User: How can a nanobody grip a mostly helical surface where nonpolar side chains lie beside a strongly acidic stretch? The target is an accessory gland protein from Gryllus longicercus.

Target sequence: MATLGDIDKINKKITSAPAKAIQTLHKLIFEDIPKDRKNRKRLKEFAGFTFELDSKDFKLKKEFINNSFTEAELGTICSILCINDGTKEVMIDDVCNYLSNLGNLLIKIEQDEEEENDYDENFDTKNKLNDKMDETRDALRKVSADLQKKLKIEKKKNRRQFGRRV

Starting nanobody: QVQLQESGGGLVQAGGSLRLSCAKSGRTFRIRFMGWFRQAPGKEREFVAAIKWSDGSTNYADSVKGRFTILRDKGMNTAYLQMNSLEPEDTAVYYCAAFVLLNSGKVYFLFWGQGTQVTVSS

In silico complex, binder last:
Amino acid sequence: MATLGDIDKINKKITSAPAKAIQTLHKLIFEDIPKDRKNRKRLKEFAGFTFELDSKDFKLKKEFINNSFTEAELGTICSILCINDGTKEVMIDDVCNYLSNLGNLLIKIEQDEEEENDYDENFDTKNKLNDKMDETRDALRKVSADLQKKLKIEKKKNRRQFGRRV
Amino acid sequence: QVQLQESGGGLVQAGGSLRLSCAKSGRTFRIRFMGWFRQAPGKEREFVAAIKWSDGSTNYADSVKGRFTILRDKGMNTAYLQMNSLEPEDTAVYYCAAFVLLNSGKVYFLFWGQGTQVTVSS
């Protein structure tokens, strides 16, 4: 399961953001008092909300966000998360939807990026080429297990989504 | 929405060749890796070949090394799988996928194609 820290662009934004912005994002996600330290680590380990679309918990999260944050604070949060800003209502919807499905957030980021502005070739070193190929091969060998899990998850989501339309 | 479109599958005799294509369609996205996977009847989907889009470096399953070649055309946003010396054991539905490596090193699949049937008769 992907985390915020797994998404490189977001990982970098969490690392570089001011402490106040980090505390704001931490409050939005966890609704608790931020600690003096390790707020960035906790954010990077966040794997997404687990509540279902249009559930009671989902609606309560939106109400909490609406009541607890200004439009300016939500704009800051969207900047960290690579989500487009907009009206307060739109930002709340987008933040809740993407934080409930980090895979869709990753897809959005890859769709928003223009081709070839940052080449991995600039970071490629000859000494590590074999290590990169071995890491890719090992990750790809695990594909069938991950694929079976995703197929089971997709079947579960389709059944829940169909039931909610009643 | 279909984001990846496979073509080139079919029936071929053992020892023959086929070339599969996988073209990006629909809403564009930045390609990081493209790969080919296959699923034989009653078996799990397995890795065949992958290519890193930026530098063209490749990875192959041991079972296809020397027989299959993955290629890319960056201008056409298309990946290919050249399959030579085909054997009956290569019979499967072949899928292309676009994927990324997460910071954790895990593979995350962005899109899958619909699959194309390859049947190798003896």
């Amino acid at each position: 399961m992907a985390t915020l820290g797994d998404i490189d662009k977001i990982n970098k934004k969490i690392t570089s953001a001011p402490a106040k912005a980090i505390q704001t994002l931490h409050k939005l996600i966890f609704e608790d008092i931020p600690k003096d330290r390790k707020n960035r680590k906790r954010l990077k380990e966040f794997a997404g909300f687990t509540f279902e679309l249009d559930s009671k918990d989902f609606k309560l999260k939106k109400e909490f966000i609406n009541n607890s944050f200004t439009e300016a604070e939500l704009g800051t949060i969207c900047s960290i998360l690579c989500i487009n800003d907009g009206t307060k209502e739109v930002m709340i919807d987008d933040v809740c939807n993407y934080l409930s499905n980090l895979g869709n957030l990753l897809i959005k980021i890859e769709q928003d990026e223009e081709e070839e502005n940052d080449y991995d070739e600039n970071f490629d070193t000859k000494n590590k080429l074999n290590d990169k190929m071995d890491e890719t091969r090992d990750a790809l060998r695990k594909v069938s297990a991950d694929l079976q899990k995703k197929l089971k998850i997709e079947k579960k989501k389709n059944r829940r989504q169909f039931g909610r339309r009643v | 929405q279909v984001q990846l479109q496979e073509s080139g599958g079919g029936l071929v005799q053992a020892g023959g060749s086929l070339r599969l294509s996988c073209a990006k369609s629909g809403r564009t996205f930045r390609i990081r890796f493209m790969g080919w996977f296959r699923q034989a009847p009653g078996k799990e989907r397995e890795f065949v070949a992958a290519i890193k889009w930026s530098d063209g470096s490749t990875n192959y399953a041991d079972s296809v090394k020397g027989r299959f070649t993955i290629l890319r055309d960056k201008g056409m946003n298309t990946a290919y799988l050249q399959m030579n010396s085909l054997e009956p054991e290569d019979t499967a539905v072949y899928y292309c996928a676009a994927f990324v490596l997460l910071n954790s090193g895990k593979v995350y699949f962005l899109f899958w194609g619909q699959g194309t049937q390859v049947t190798v008769s003896s």

Advisor: It has to cover the nonpolar patches while giving nearby carboxylates polar partners or access to water. In the starting design, CDR1 faces target residues E110 to E113, while CDR3 reaches target D6, L106, I107 and V143. Numbering is sequential along each chain, not an antibody scheme. All structures and binding effects here are computed, and none is measured.

User: What does the binder mutation T58A in CDR2 do?

Advisor: It is predicted to be neutral, so the starting design remains the current lead. Threonine and alanine both only graze target M133, which suggests little is at stake here. Binder R45 picks up target L151 without changing the ranking.

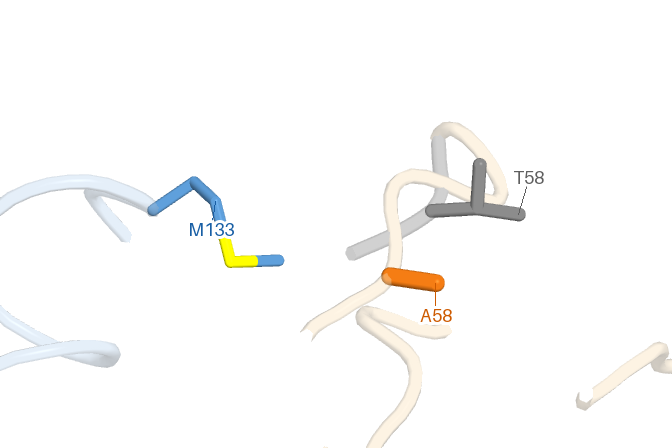
T58A beside target M133, with the old side chain gray, the new one orange and target residues blue. Each close-up shows one of several predicted models, with close polar atoms joined by dashes; the discussion ignores those that don't recur across predictions.

User: How about N103Y in CDR3?

Advisor: That ranks lower. Asparagine hydrogen-bonds to the backbone of target G5 and lies against D6 and D8. Tyrosine keeps the backbone-to-backbone bond with D6 and reaches N11, but loses G5 and D8 as the pose shifts. The compact amide probably fits this polar pocket more closely than a ring.

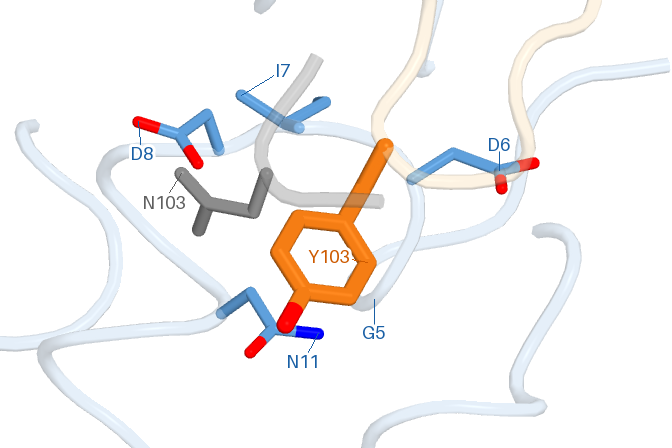
N103Y with target G5, D6, D8 and N11.

User: And F29Y in CDR1?

Advisor: It is predicted to bind far worse. Phenylalanine rests on target Q111, whereas the tyrosine variant has no reliable pose. The added hydroxyl may be hard to accommodate, but the contacts cannot show why.

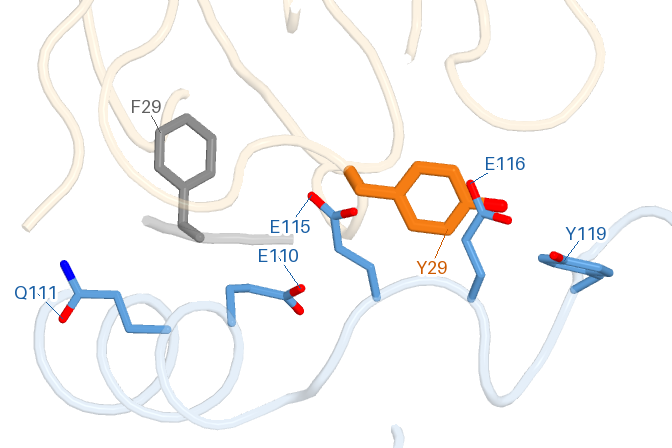
F29Y laid onto the earlier pose, near target E110, Q111 and E115.

User: What about F29R at the same position?

Advisor: This too is a far poorer predicted binder, with no dependable placement on the target. A positive charge near acidic residues might seem attractive, but both replacements add polarity. The ring that lies against target Q111 may need to be nonpolar, perhaps also to support its own loop.

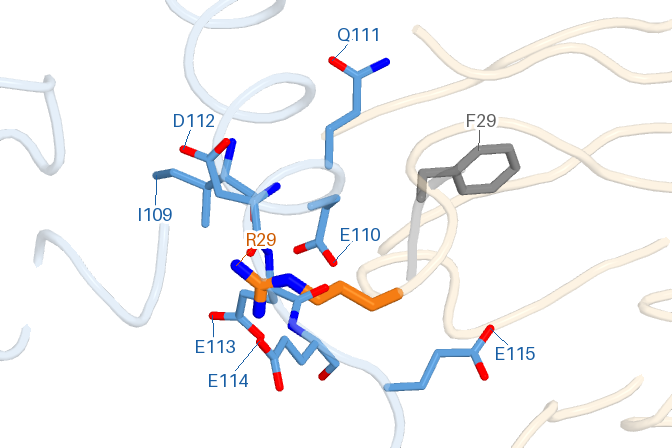
F29R laid onto the earlier pose, along target I109 to E115.

User: What happens with D55G in CDR2?

Advisor: The mutation is computed to be unfavorable. Aspartate has no consistent target contact, and glycine merely brushes target L129. Binder S57 and N59 gain contacts with target L129 and M133, so the contacts do not explain the drop. Glycine might make the loop too flexible.

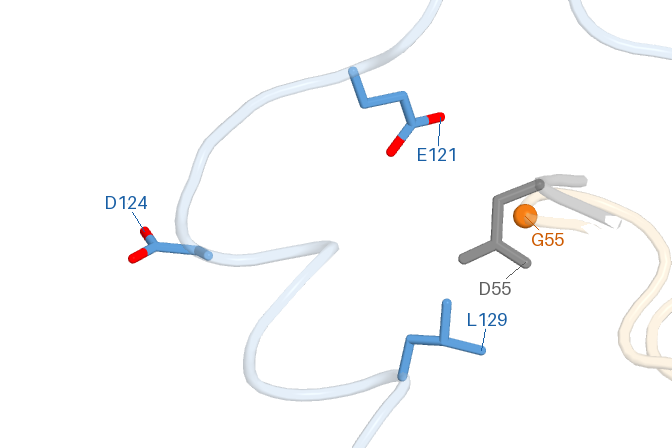
D55G with target E121, D124 and L129.

User: And its neighbor, with S54N?

Advisor: The ranking is essentially unchanged. Neither serine nor asparagine holds a lasting contact with the target. Binder F37 gains target L147 and binder D55 gains target L129, but the starting design stays the current lead.

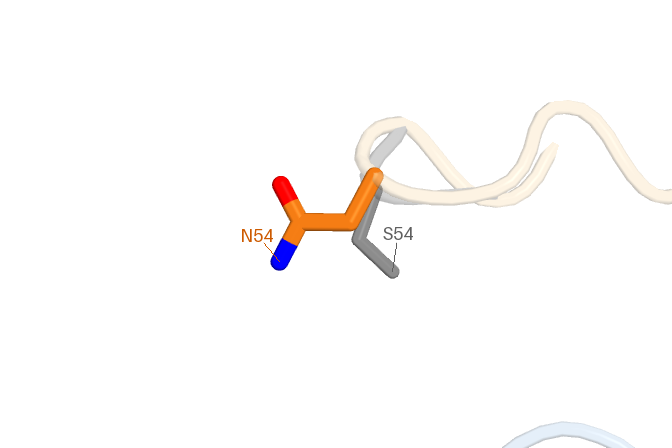
S54N, with the old binder laid onto the new pose and no target residue close enough to draw.

User: How does F111I, at the end of CDR3, fare?

Advisor: It ranks far lower. Phenylalanine sits against target I107, and with isoleucine the complex cannot be placed with confidence. Both are hydrophobic, so the ring's size or flat shape probably matters.

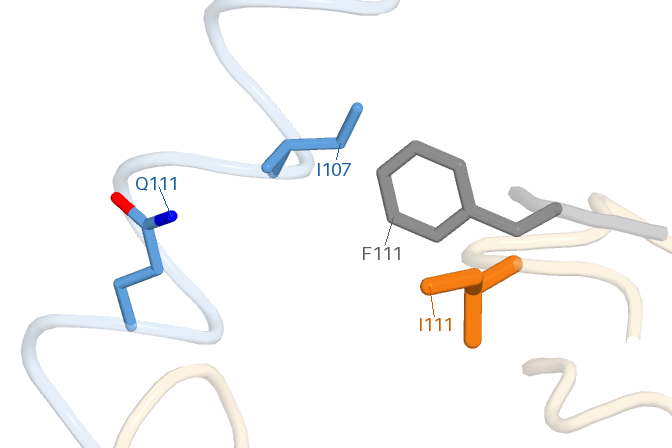
F111I with target I107 and Q111.

User: What does S104D do in CDR3?

Advisor: It is predicted to be strongly deleterious. Serine hydrogen-bonds to target D6 through both its side chain and its backbone. The aspartate variant gives no trustworthy pose, plausibly because it replaces a hydroxyl donor with a negative charge facing another carboxylate.

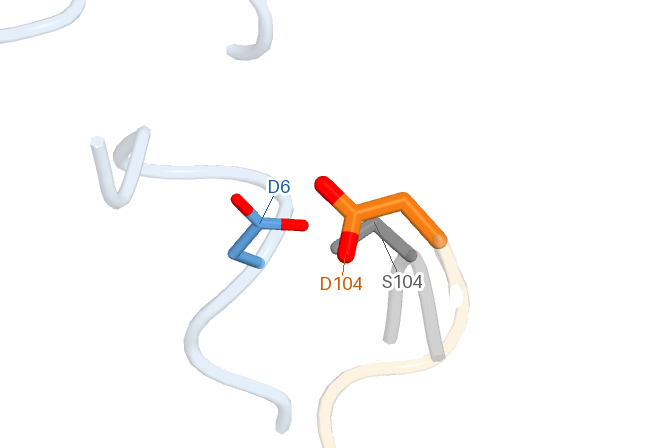
S104D laid onto the earlier pose, beside target D6.

User: And L102V in the same loop?

Advisor: The variant is predicted to bind much worse, and its pose is uncertain. Binder L102 nestles against target A2 and D6. Valine is shorter and branches closer to the backbone, so it may fall short of them or distort the loop.

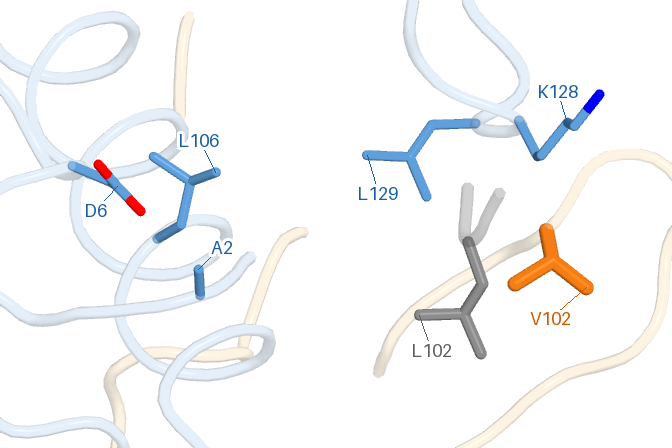
L102V with target A2, D6 and L106.

User: What about F109Y, also in CDR3?

Advisor: That is computed to be highly unfavorable. Phenylalanine covers target V143, while no convincing pose emerges for tyrosine. One possible reason is the cost of burying a hydroxyl against a nonpolar surface.

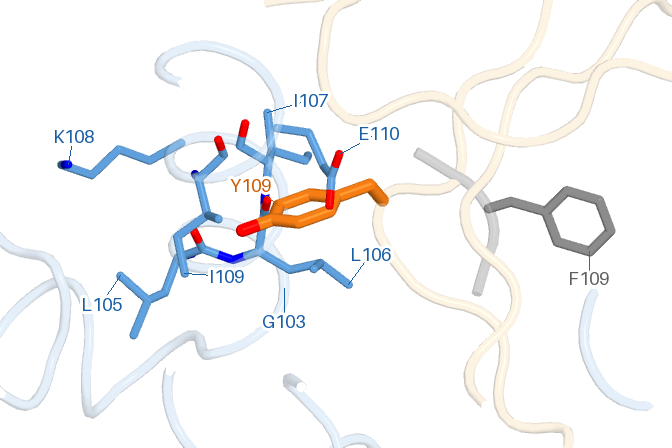
F109Y laid onto the earlier pose, near target G103 and L105 to E110.

User: And the opposite swap next door, Y108F?

Advisor: Y108F is a better predicted binder and becomes the current lead. Tyrosine lies on target G103 and L106, and phenylalanine keeps both while adding I107. The pose shifts, costing binder V107 its contact with target L140 and binder L110 its contact with target L106. Removing the hydroxyl probably lets the ring settle more comfortably on this nonpolar patch.

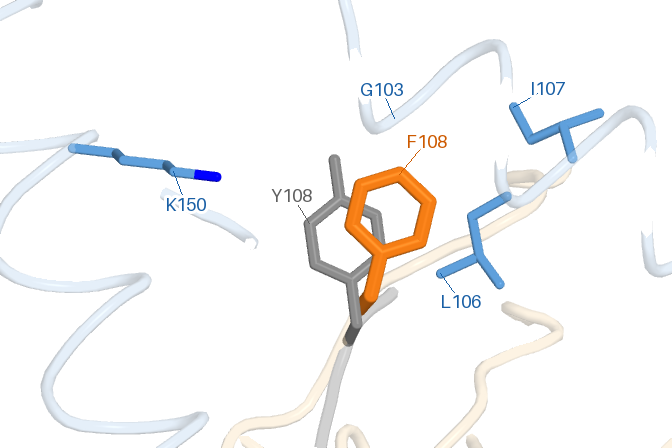
Y108F with target G103, L106, I107 and K150.

User: With Y108F in place, what does T28H do in CDR1?

Advisor: It is predicted to be beneficial, and the current lead now carries both mutations. Threonine only skims target Q111, whereas histidine hydrogen-bonds to the backbone of target E113 and leans on E115. As the pose shifts, binder R30 gains a salt bridge to target E116, and binder R27 and R45 pack against target Q111 and L147, respectively. The longer polar side chain seems to help fasten CDR1 along the acidic loop.

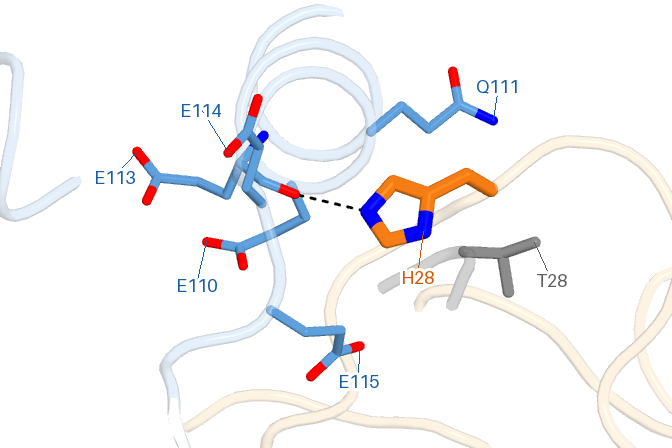
T28H with target E110, Q111, E113 and E115.

User: How does F108D compare with that design?

Advisor: It ranks far lower and yields no credible pose. Aspartate removes the ring covering target G103 and L106, and would put a charge on a surface with little to offer in place of water.

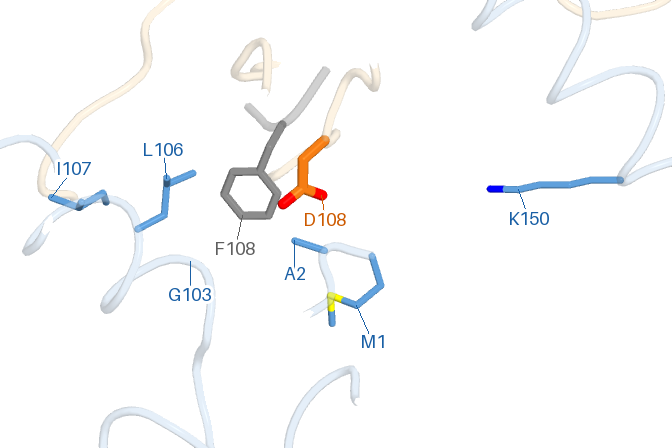
F108D with target G103, L106, I107 and K150.

User: And F108W?

Advisor: Tryptophan also makes a much poorer predicted binder. It keeps target G103 and L106 and adds target A2, I7 and L102, but the pose moves. Despite some new packing elsewhere, binder R27 and F29 lose target Q111, and binder H28 loses its bond to target E113. The larger ring appears to gain local contacts by pulling CDR1 out of position.

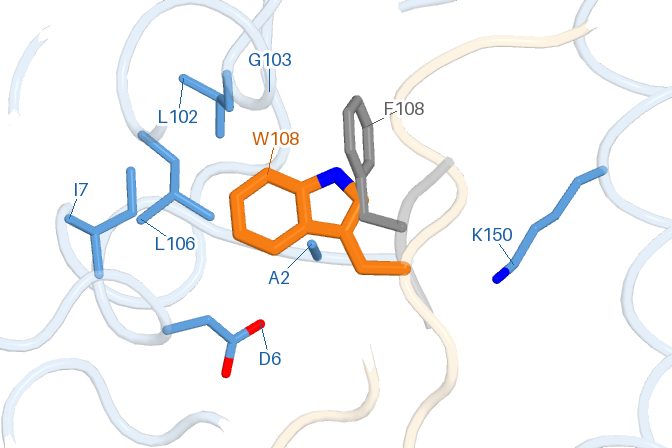
F108W with target A2, I7, L102, G103 and L106.

User: What comes of G105S in CDR3?

Advisor: It is predicted to be severely deleterious, leaving the pose unresolved. Glycine hardly reaches target A139, so lost contacts do not account for this. The loop may need a backbone shape that glycine adopts easily, or lack room for a side chain.

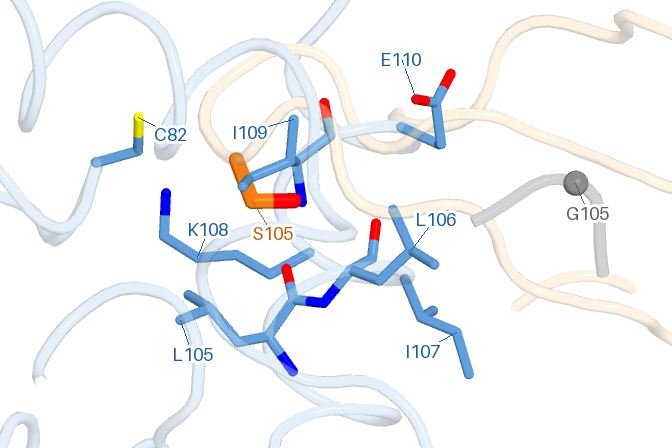
G105S laid onto the earlier pose, near target C82 and L105 to E110.

User: Back in CDR2, what about S54I?

Advisor: It ranks about level with the current lead and is not carried forward. Isoleucine touches target E121, where serine has no steady partner, while binder R32 stops packing on target E110. Together with S54N, this suggests a tolerant position at the interface edge.

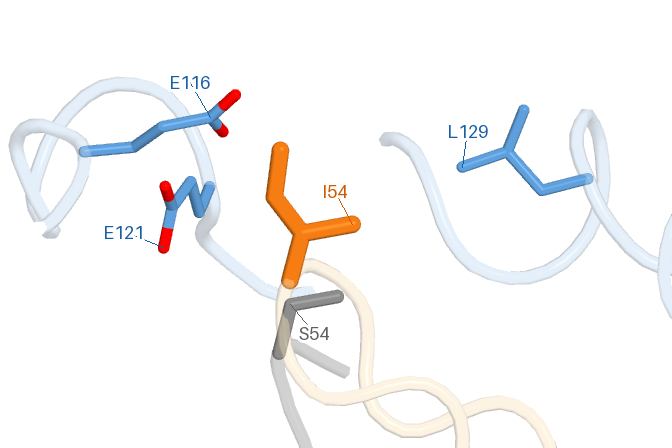
S54I with target E116, E121 and L129.

User: And V107I in CDR3?

Advisor: This is computed to make little difference, so valine stays. Valine contacts target A139 and V143, while isoleucine only grazes T136. Binder R32, E44 and N59 also lose packing against target E110, Q148 and R137. The contacts do not explain why the ranking holds.

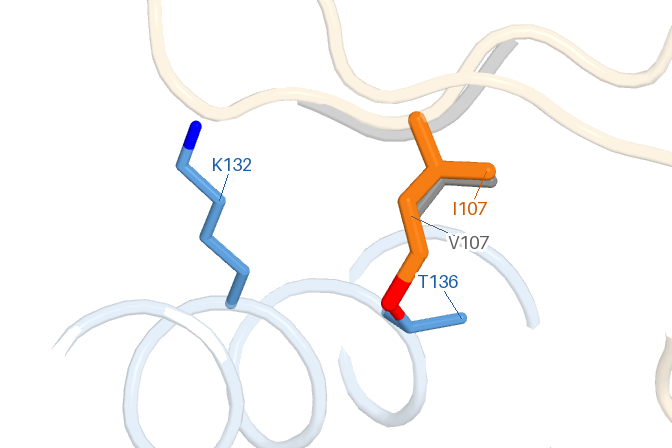
V107I near target K132 and T136, with the old binder laid onto the new pose.

User: Which design ranks highest overall?

Advisor: The one with T28H+Y108F, which is predicted to bind far better than the start and has a confidently modelled interface.

Final sequence: QVQLQESGGGLVQAGGSLRLSCAKSGRHFRIRFMGWFRQAPGKEREFVAAIKWSDGSTNYADSVKGRFTILRDKGMNTAYLQMNSLEPEDTAVYYCAAFVLLNSGKVFFLFWGQGTQVTVSS

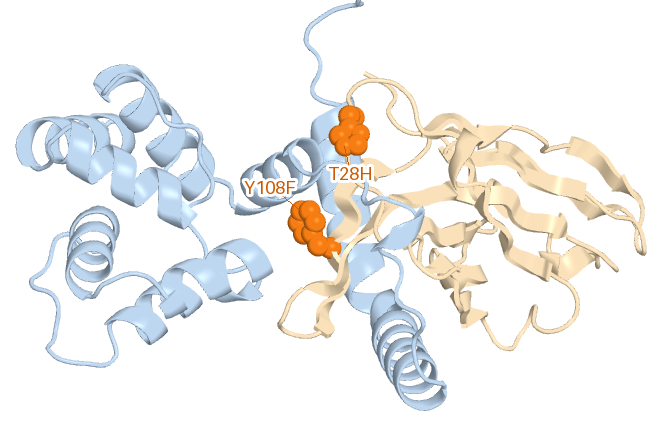
The final complex, with the target pale blue, the binder pale orange and the mutated side chains as orange spheres.

User: So what does this target want from a binder?

Advisor: The predictions favor nonpolar side chains of closely matched shape on the helices. Binder F108 covers target G103 and L106, and ranks above tyrosine, tryptophan and aspartate. Binder F109 covers target V143, while F47 and F99 meet target L140. Phenylalanine is also preferred at binder position 111, although its contact with target I107 does not persist in the final model.

Around target D6, they favor binder L102 for packing and the small, uncharged N103 and S104 for hydrogen bonds, with G105 continuing the loop. Along the acidic stretch, binder H28 bonds to the target backbone and F29 rests on target Q111, while binder R30 and R32 pair with target glutamates.

They disfavor hydroxyls on the phenylalanines tested, charges in place of those rings, an acid facing target D6, extra bulk at binder positions 103, 105 and 108, and glycine at 55. Binder positions 54, 58 and 107 accept the substitutions tried, with no predicted gain.